Target, frataxin from Spironucleus salmonicida: MTYSLQVTSVLNNIQSLVEKALNVDTQLSYGVLQFPANNGQYVLNKQNPTQQLWLSSPVSGPSHFDLVDGKFKRNGVEISDLLKRELGIE

Starting design, a 90-residue minibinder: MSIEEQIEKAYKELEEVVELAGKDRKKAAKKAEKIRKEYPELLEFIQNLIVLAQMPEAKEIAPGMIAEQLKILLELVREKGFEEVKKENQ

Predicted starting complex, target first:
Amino acid sequence: MTYSLQVTSVLNNIQSLVEKALNVDTQLSYGVLQFPANNGQYVLNKQNPTQQLWLSSPVSGPSHFDLVDGKFKRNGVEISDLLKRELGIE
Amino acid sequence: MSIEEQIEKAYKELEEVVELAGKDRKKAAKKAEKIRKEYPELLEFIQNLIVLAQMPEAKEIAPGMIAEQLKILLELVREKGFEEVKKENQ
């Protein structure tokens, strides 16, 4: 019901968003989501001990998102919004 | 072997998987499977790291994430004991 459910839900949602918008193959297993974009590989990784979601982006590099009100945010920016911006998704 | 010793050993072995992933992905996968079987008590904390260590770009992104996550886990175990850490991870 907690972090584990939220991070799983968010990773599934991002996976669906990316697959529908970019027509690329993604891989999600054991809390690691990866897909090719922007001449590199995106990796999102759950981080259980700190209850964060970690991103490695070929555009913005590594970053850590905290769970705030059911969403993963960094500096006020939700991870899905960052990804939409970098990937050119509405 | 204490939980702390298992964490330290798993960290070293995950570093070996990362090095192998850039050279020989079949060997990396075999090492990863050995780690999965070797540390059953840690599995809920390290399964995502095992996946991350095997990724094609593992050497570029995984070492920092693995090191930080396992360091945090070790610090939490020293502070509150492994049973409490497991409860909080649910």

The site spans a strand surface of the target, including V32, Q34, V43, N45 and W54, along with loop residue Y30 and a helical turn at N48 to T50. The binder meets it mainly with helices 3 and 4 and the loop between them. All structures and effects here come from computation, and none has been confirmed by experiment. Each trial is compared with the baseline, the best design so far, beginning with the starting design.

## Trial 1: M65G

M65G is predicted to be neutral. Glycine gives up the methionine's packing from helix 4 against target W54. Binder I72 also leaves target T50, but binder L52 settles on target V32 and the backbone of binder E88 hydrogen bonds to target Q51, which may compensate. The baseline keeps M65.

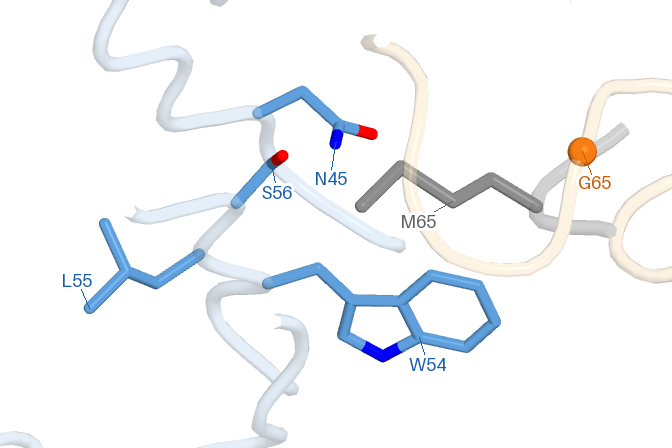
M65G near target N45, W54 and S56, with the old side chain gray, the new one orange and target residues blue. Dashes in these pictures mark polar contacts in a single prediction; only those that persist from model to model count as bonds in the text.

## Trial 2: L52Y

With L52Y, computed binding goes down. The leucine, in helix 3, only grazes target V32 and V43. A tyrosine ring may be too bulky here, but the variant has no reliable pose to show it, and is dropped.

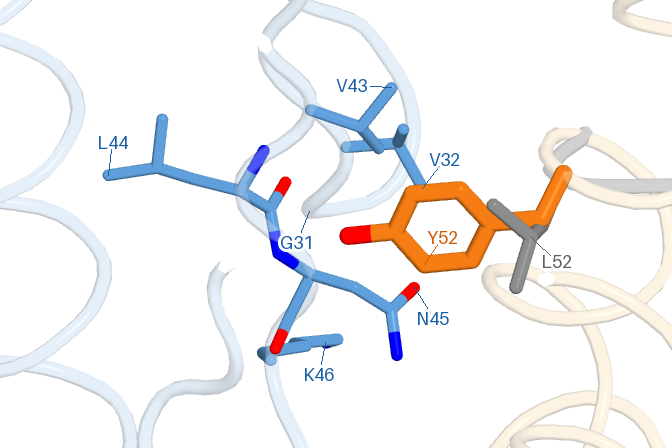
L52Y laid onto the earlier design's pose, near target V32, V43 and N45.

## Trial 3: L52D and E57D

L52D with E57D is predicted to be deleterious, and the pair is dropped. The first puts a charge where leucine faced target valines, and the second shortens a loop residue that rested on target Q41. Either could be costly, and the pose is too uncertain to interpret.

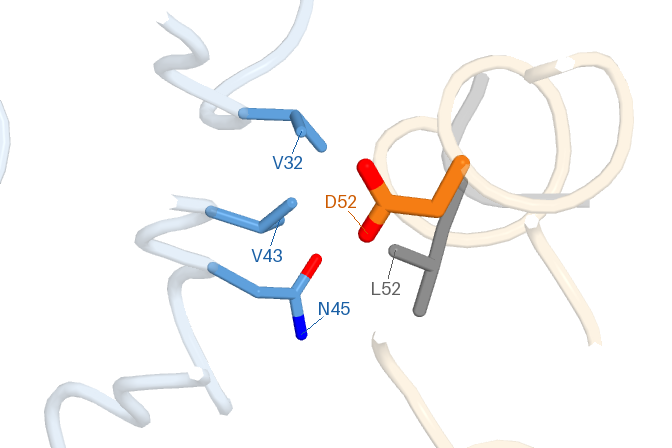
L52D laid onto the earlier design's pose, near target V32, V43 and N45.

## Trial 4: N48D and E57L

N48D and E57L together weaken the modelled interaction and are not kept. Binder N48 hydrogen bonds to the backbone of target K46, and aspartate lacks its donor group. Leucine removes the charge beside target Q41. With no dependable pose, the cause stays open.

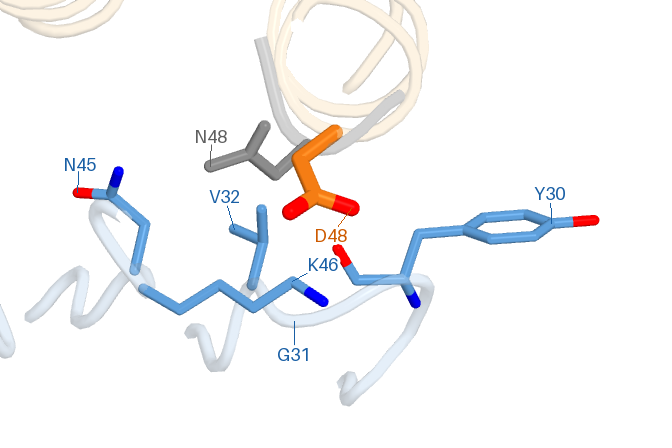
N48D near target Y30, V32, N45 and K46.

## Trial 5: E57N and Q69S

With E57N and Q69S, predicted binding is greatly improved. N57 lets go of target Q41. In helix 4, where glutamine merely leaned on target Q47, serine hydrogen bonds to it and packs against target W54. Binder N48 gains a hydrogen bond to target N45, and binder L52 packs on target V32 and N45. The shorter side chain at 69 may let the helices seat more closely, though this trial cannot divide the credit. Both substitutions enter the baseline.

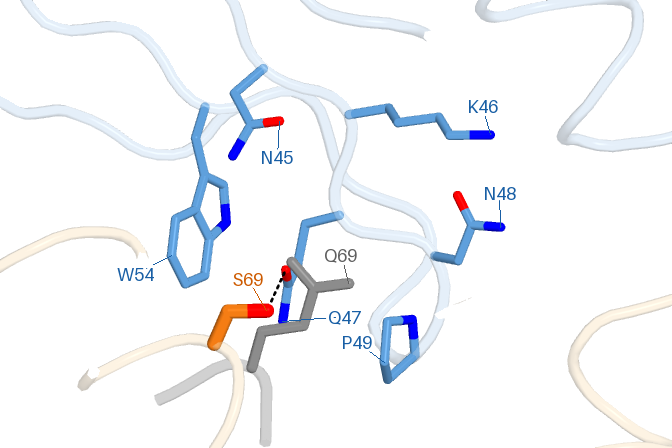
Q69S near target N45, Q47 and W54.

## Trial 6: F45I and E88I

Computed binding goes down with F45I and E88I. In helix 5, I88 packs on target P49 and Q51 and makes a backbone hydrogen bond to Q51, which glutamate hardly reached. However, I45 largely loses the phenylalanine's contact with target P49. Losing a favorable pairing of aromatic ring and proline may outweigh the gain. Neither is kept.

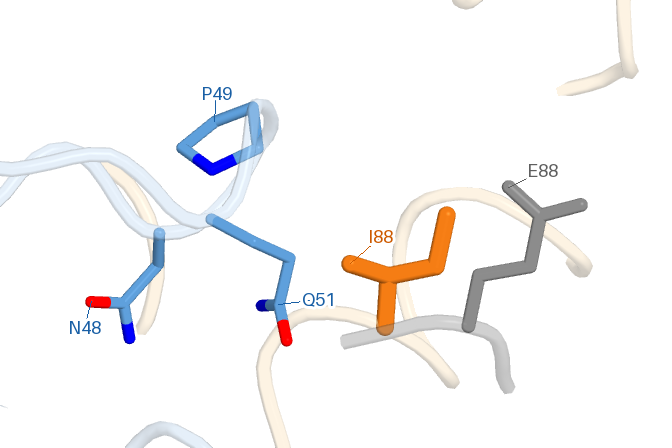
E88I near target N48, P49 and Q51.

## Trial 7: E68F and Q90Y

The variant with E68F and Q90Y is predicted to bind much more weakly. F68 adds target T50 to the glutamate's contact with W54, and the backbone of Y90 hydrogen bonds to target T2. Meanwhile, binder F45, M65 and I72 lose target P49, V43 and W54, respectively. The new rings may disturb the existing fit, and both are discarded.

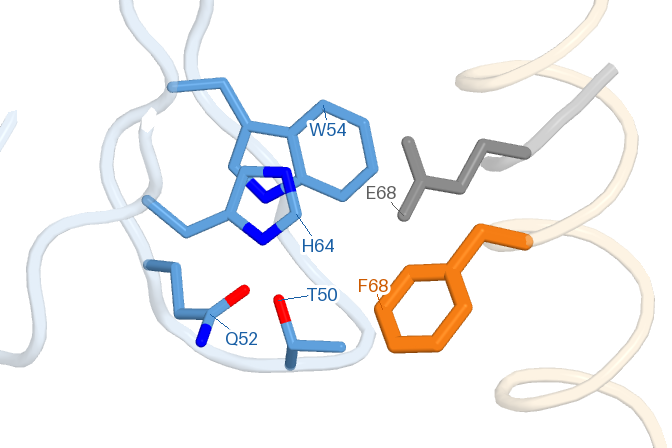
E68F near target T50, W54 and H64.

## Trial 8: I61F and N89K

Predicted binding is reduced by I61F with N89K. F61 stays on target V43, while binder M55 shifts from that valine to V32, perhaps crowded by the ring. K89 keeps the asparagine's contact with target N48, hydrogen bonds to its backbone and reaches target P49. Despite these additions, the pair is not retained.

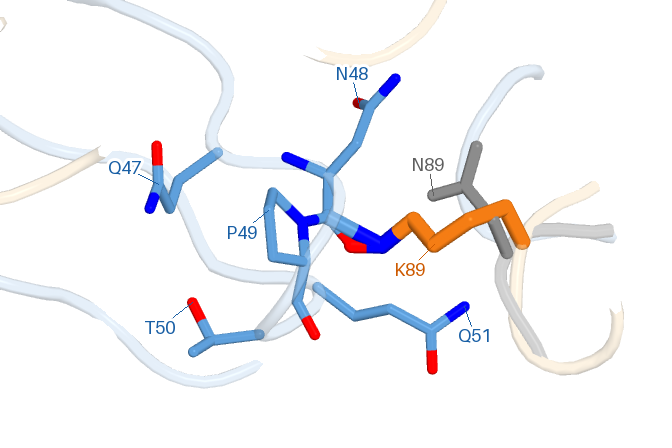
N89K near target N48, P49 and Q51.

## Trial 9: E44T and M65F

The modelled interaction gets weaker with E44T and M65F, so the baseline stands. Position 44 loses its backbone hydrogen bond to target N48. Binder M65 now spans target V43, N45, W54 and S56, whereas phenylalanine reaches only N45 and W54. A rigid ring may follow this surface less well than a flexible chain.

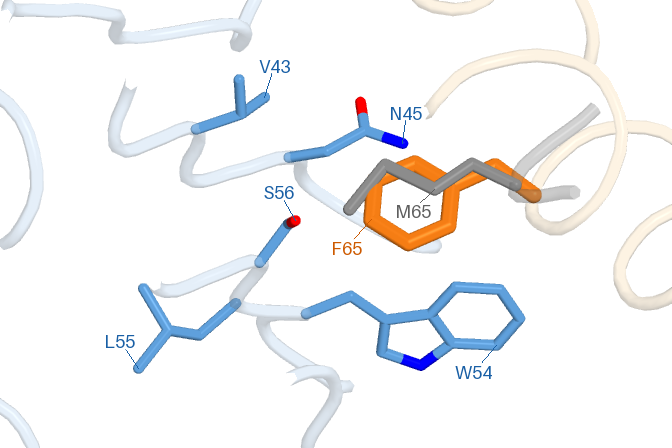
M65F near target V43, N45, W54 and S56.

## Trial 10: M65N

M65N is predicted to be strongly deleterious and is dropped. Asparagine stays on target W54 but gives up V43 and S56. It hydrogen bonds to target N45, while binder N48 loses its own bond to N45 and its packing on target K46. Since glycine was tolerated in the starting design, the cost may reflect competition for N45, or packing that matters more since trial 5.

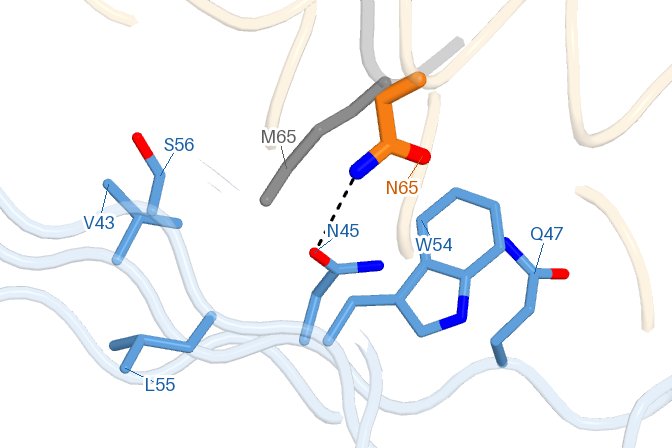
M65N near target V43, N45, W54 and S56.

## Trial 11: E88L

E88L leaves predicted binding essentially unchanged. Glutamate only brushes target Q51, and leucine only brushes P49 and Q51, probably too lightly for its hydrophobicity to count. The baseline keeps E88.

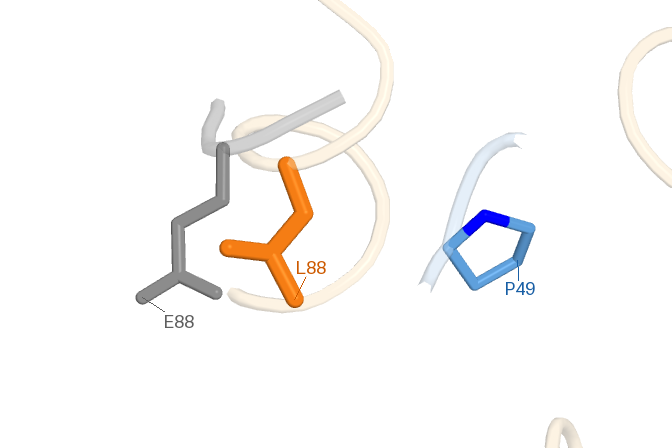
E88L near target P49.

## Trial 12: Q47L

With Q47L, the design is predicted to bind more weakly. Leucine packs on target Y30 as glutamine did, but binder N48 loses its packing on target K46 and binder M65 leaves target V43. Its branched shape may shift helix 3. It is not kept.

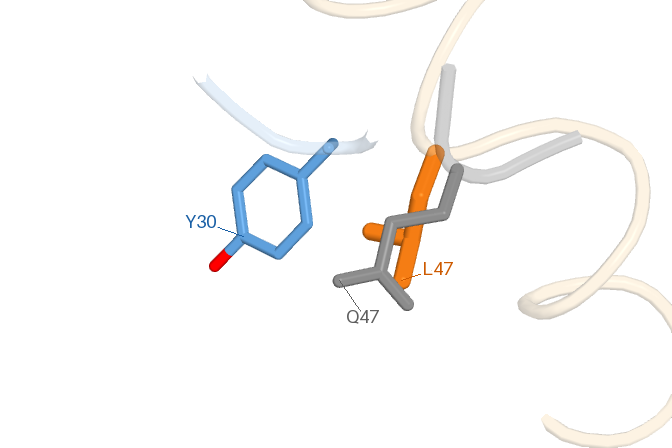
Q47L beside target Y30.

## Trial 13: Q47M and N89S

Computed binding goes up with Q47M and N89S. M47 remains on target Y30 and S89 on target N48. The backbone of binder Q90 gains a hydrogen bond to that of target S4, although binder L52 and M65 lose some packing. Unbranched methionine may suit the tyrosine ring, or the small serine may let the C-terminus approach. Both join the baseline, their separate effects unknown.

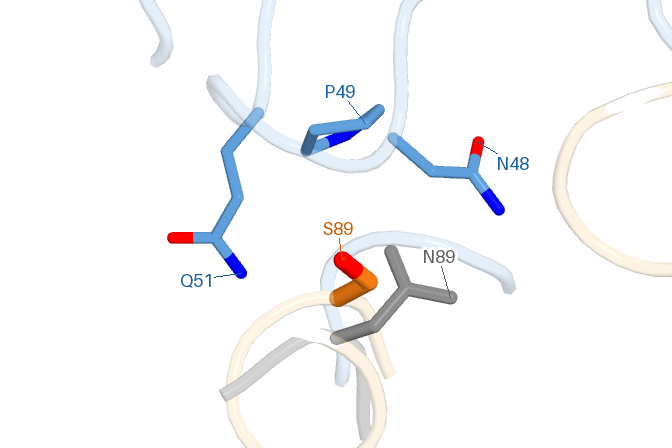
N89S near target N48, P49 and Q51.

## Trial 14: E44F and M55W

E44F with M55W makes the modelled interaction much weaker. F44 packs on target N48, which glutamate only skimmed, and makes a backbone hydrogen bond to it. W55 keeps target Q34 but trades V43 for Q27 and V32. Binder V51 loses target V32, possibly displaced by the indole, and binder Q90 loses its bonds to target S4. The pair is discarded.

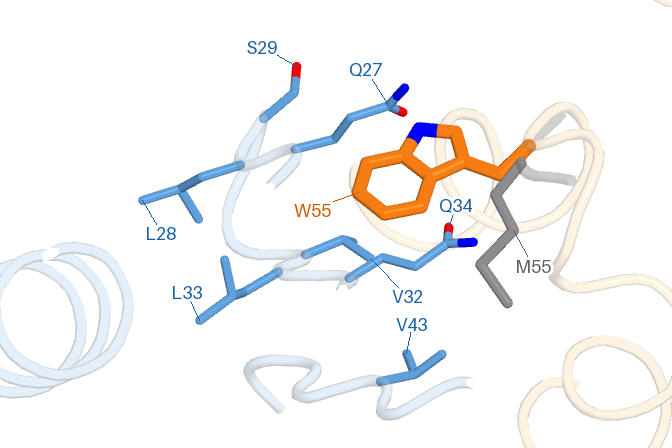
M55W near target Q27, V32, Q34 and V43.

## Trial 15: N48P

Predicted binding is sharply reduced by N48P. Proline still touches target K46 but cannot make the asparagine's hydrogen bonds to target N45 and the K46 backbone. It may also distort helix 3. Renewed packing by binder L52 does not make up the loss, and N48 stays.

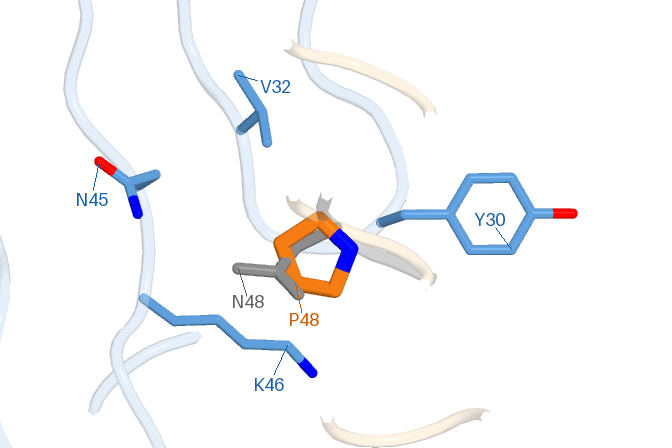
N48P near target Y30, N45 and K46.

## Trial 16: S69Q and E88L

With S69Q and E88L, computed binding goes down, and neither is kept. Q69 still hydrogen bonds to target Q47, and position 88 keeps a backbone bond to target Q51, but binder Q90 loses its bond to the backbone of target S4. E88L was neutral on an earlier baseline, so the longer side chain at 69 is the likelier cause.

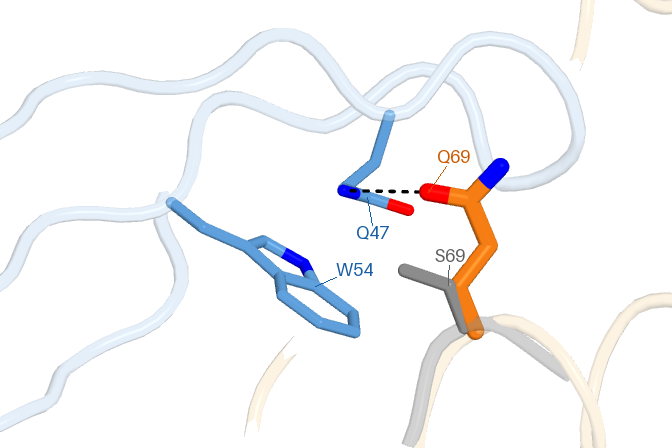
S69Q near target Q47 and W54.

## Trial 17: A10V

A10V is predicted to be beneficial and enters the baseline. Neither residue at this helix 1 position makes steady contact with the target. Yet binder I61 gains packing on target Q41, and binder M65 on target V43 and S56. The effect is presumably indirect, perhaps through adjusted packing within the binder.

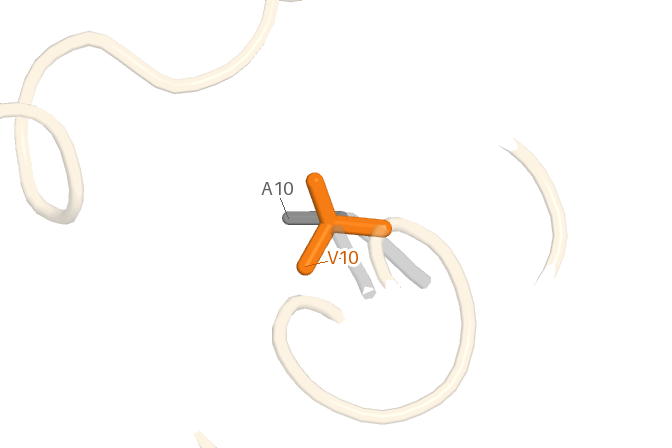
A10V, with no target residue close enough to be drawn.

## Trial 18: L52I and E88Y

The design with L52I and E88Y is predicted to bind far more weakly. I52 keeps target V32 and adds N45, while Y88 packs on target P49. Binder N48 loses its packing on target K46, and binder S89 leaves target N48. Branching near the backbone at 52 or bulk at 88 could be responsible, and both are dropped.

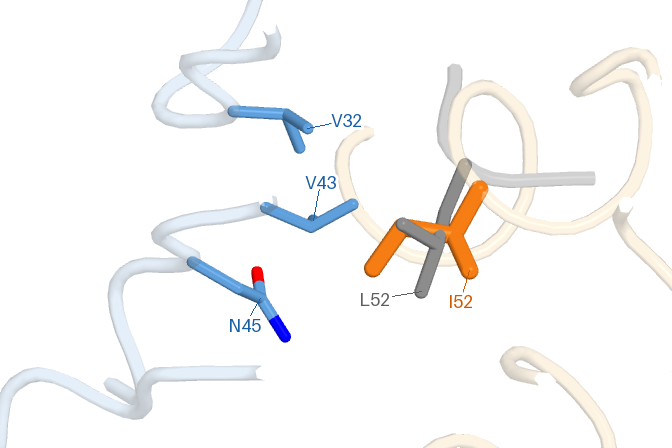
L52I near target V32, V43 and N45.

## What the predictions favor

The best design carries A10V, Q47M, E57N, Q69S and N89S. It has a confidently modelled interface and is predicted to bind much more tightly than the starting design.

Final sequence: MSIEEQIEKVYKELEEVVELAGKDRKKAAKKAEKIRKEYPELLEFIMNLIVLAQMPNAKEIAPGMIAESLKILLELVREKGFEEVKKESQ

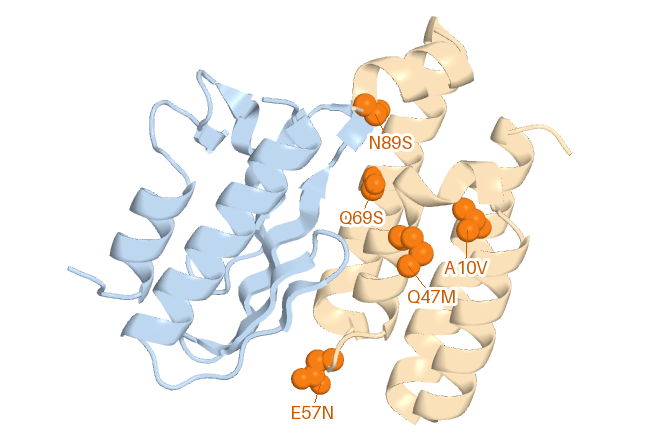
The final complex, with the target pale blue, the binder pale orange and side chains that differ from the start as orange spheres.

The predictions favor a polar center, with binder N48 hydrogen bonding to target N45 and the K46 backbone, and a small serine at binder position 69 bonding to target Q47. Around it, they favor moderately sized hydrophobic side chains. Binder M47, V51, L52, M55 and I61 cover target Y30, V32, Q34 and V43, and flexible M65 stretches from target V43 to W54, which binder E68 and I72 also contact. Binder F45 and L76 rest on target P49, and the C-terminus reaches target N48 and S4. Valine is preferred to alanine at binder position 10, away from the interface.

The predictions disfavor proline at binder position 48, asparagine at 65, leucine at 47 and tyrosine at 52. Every variant that adds an aromatic ring has lower computed binding, though most carry a second substitution. New contacts are a poor guide when they come at the expense of the existing fit.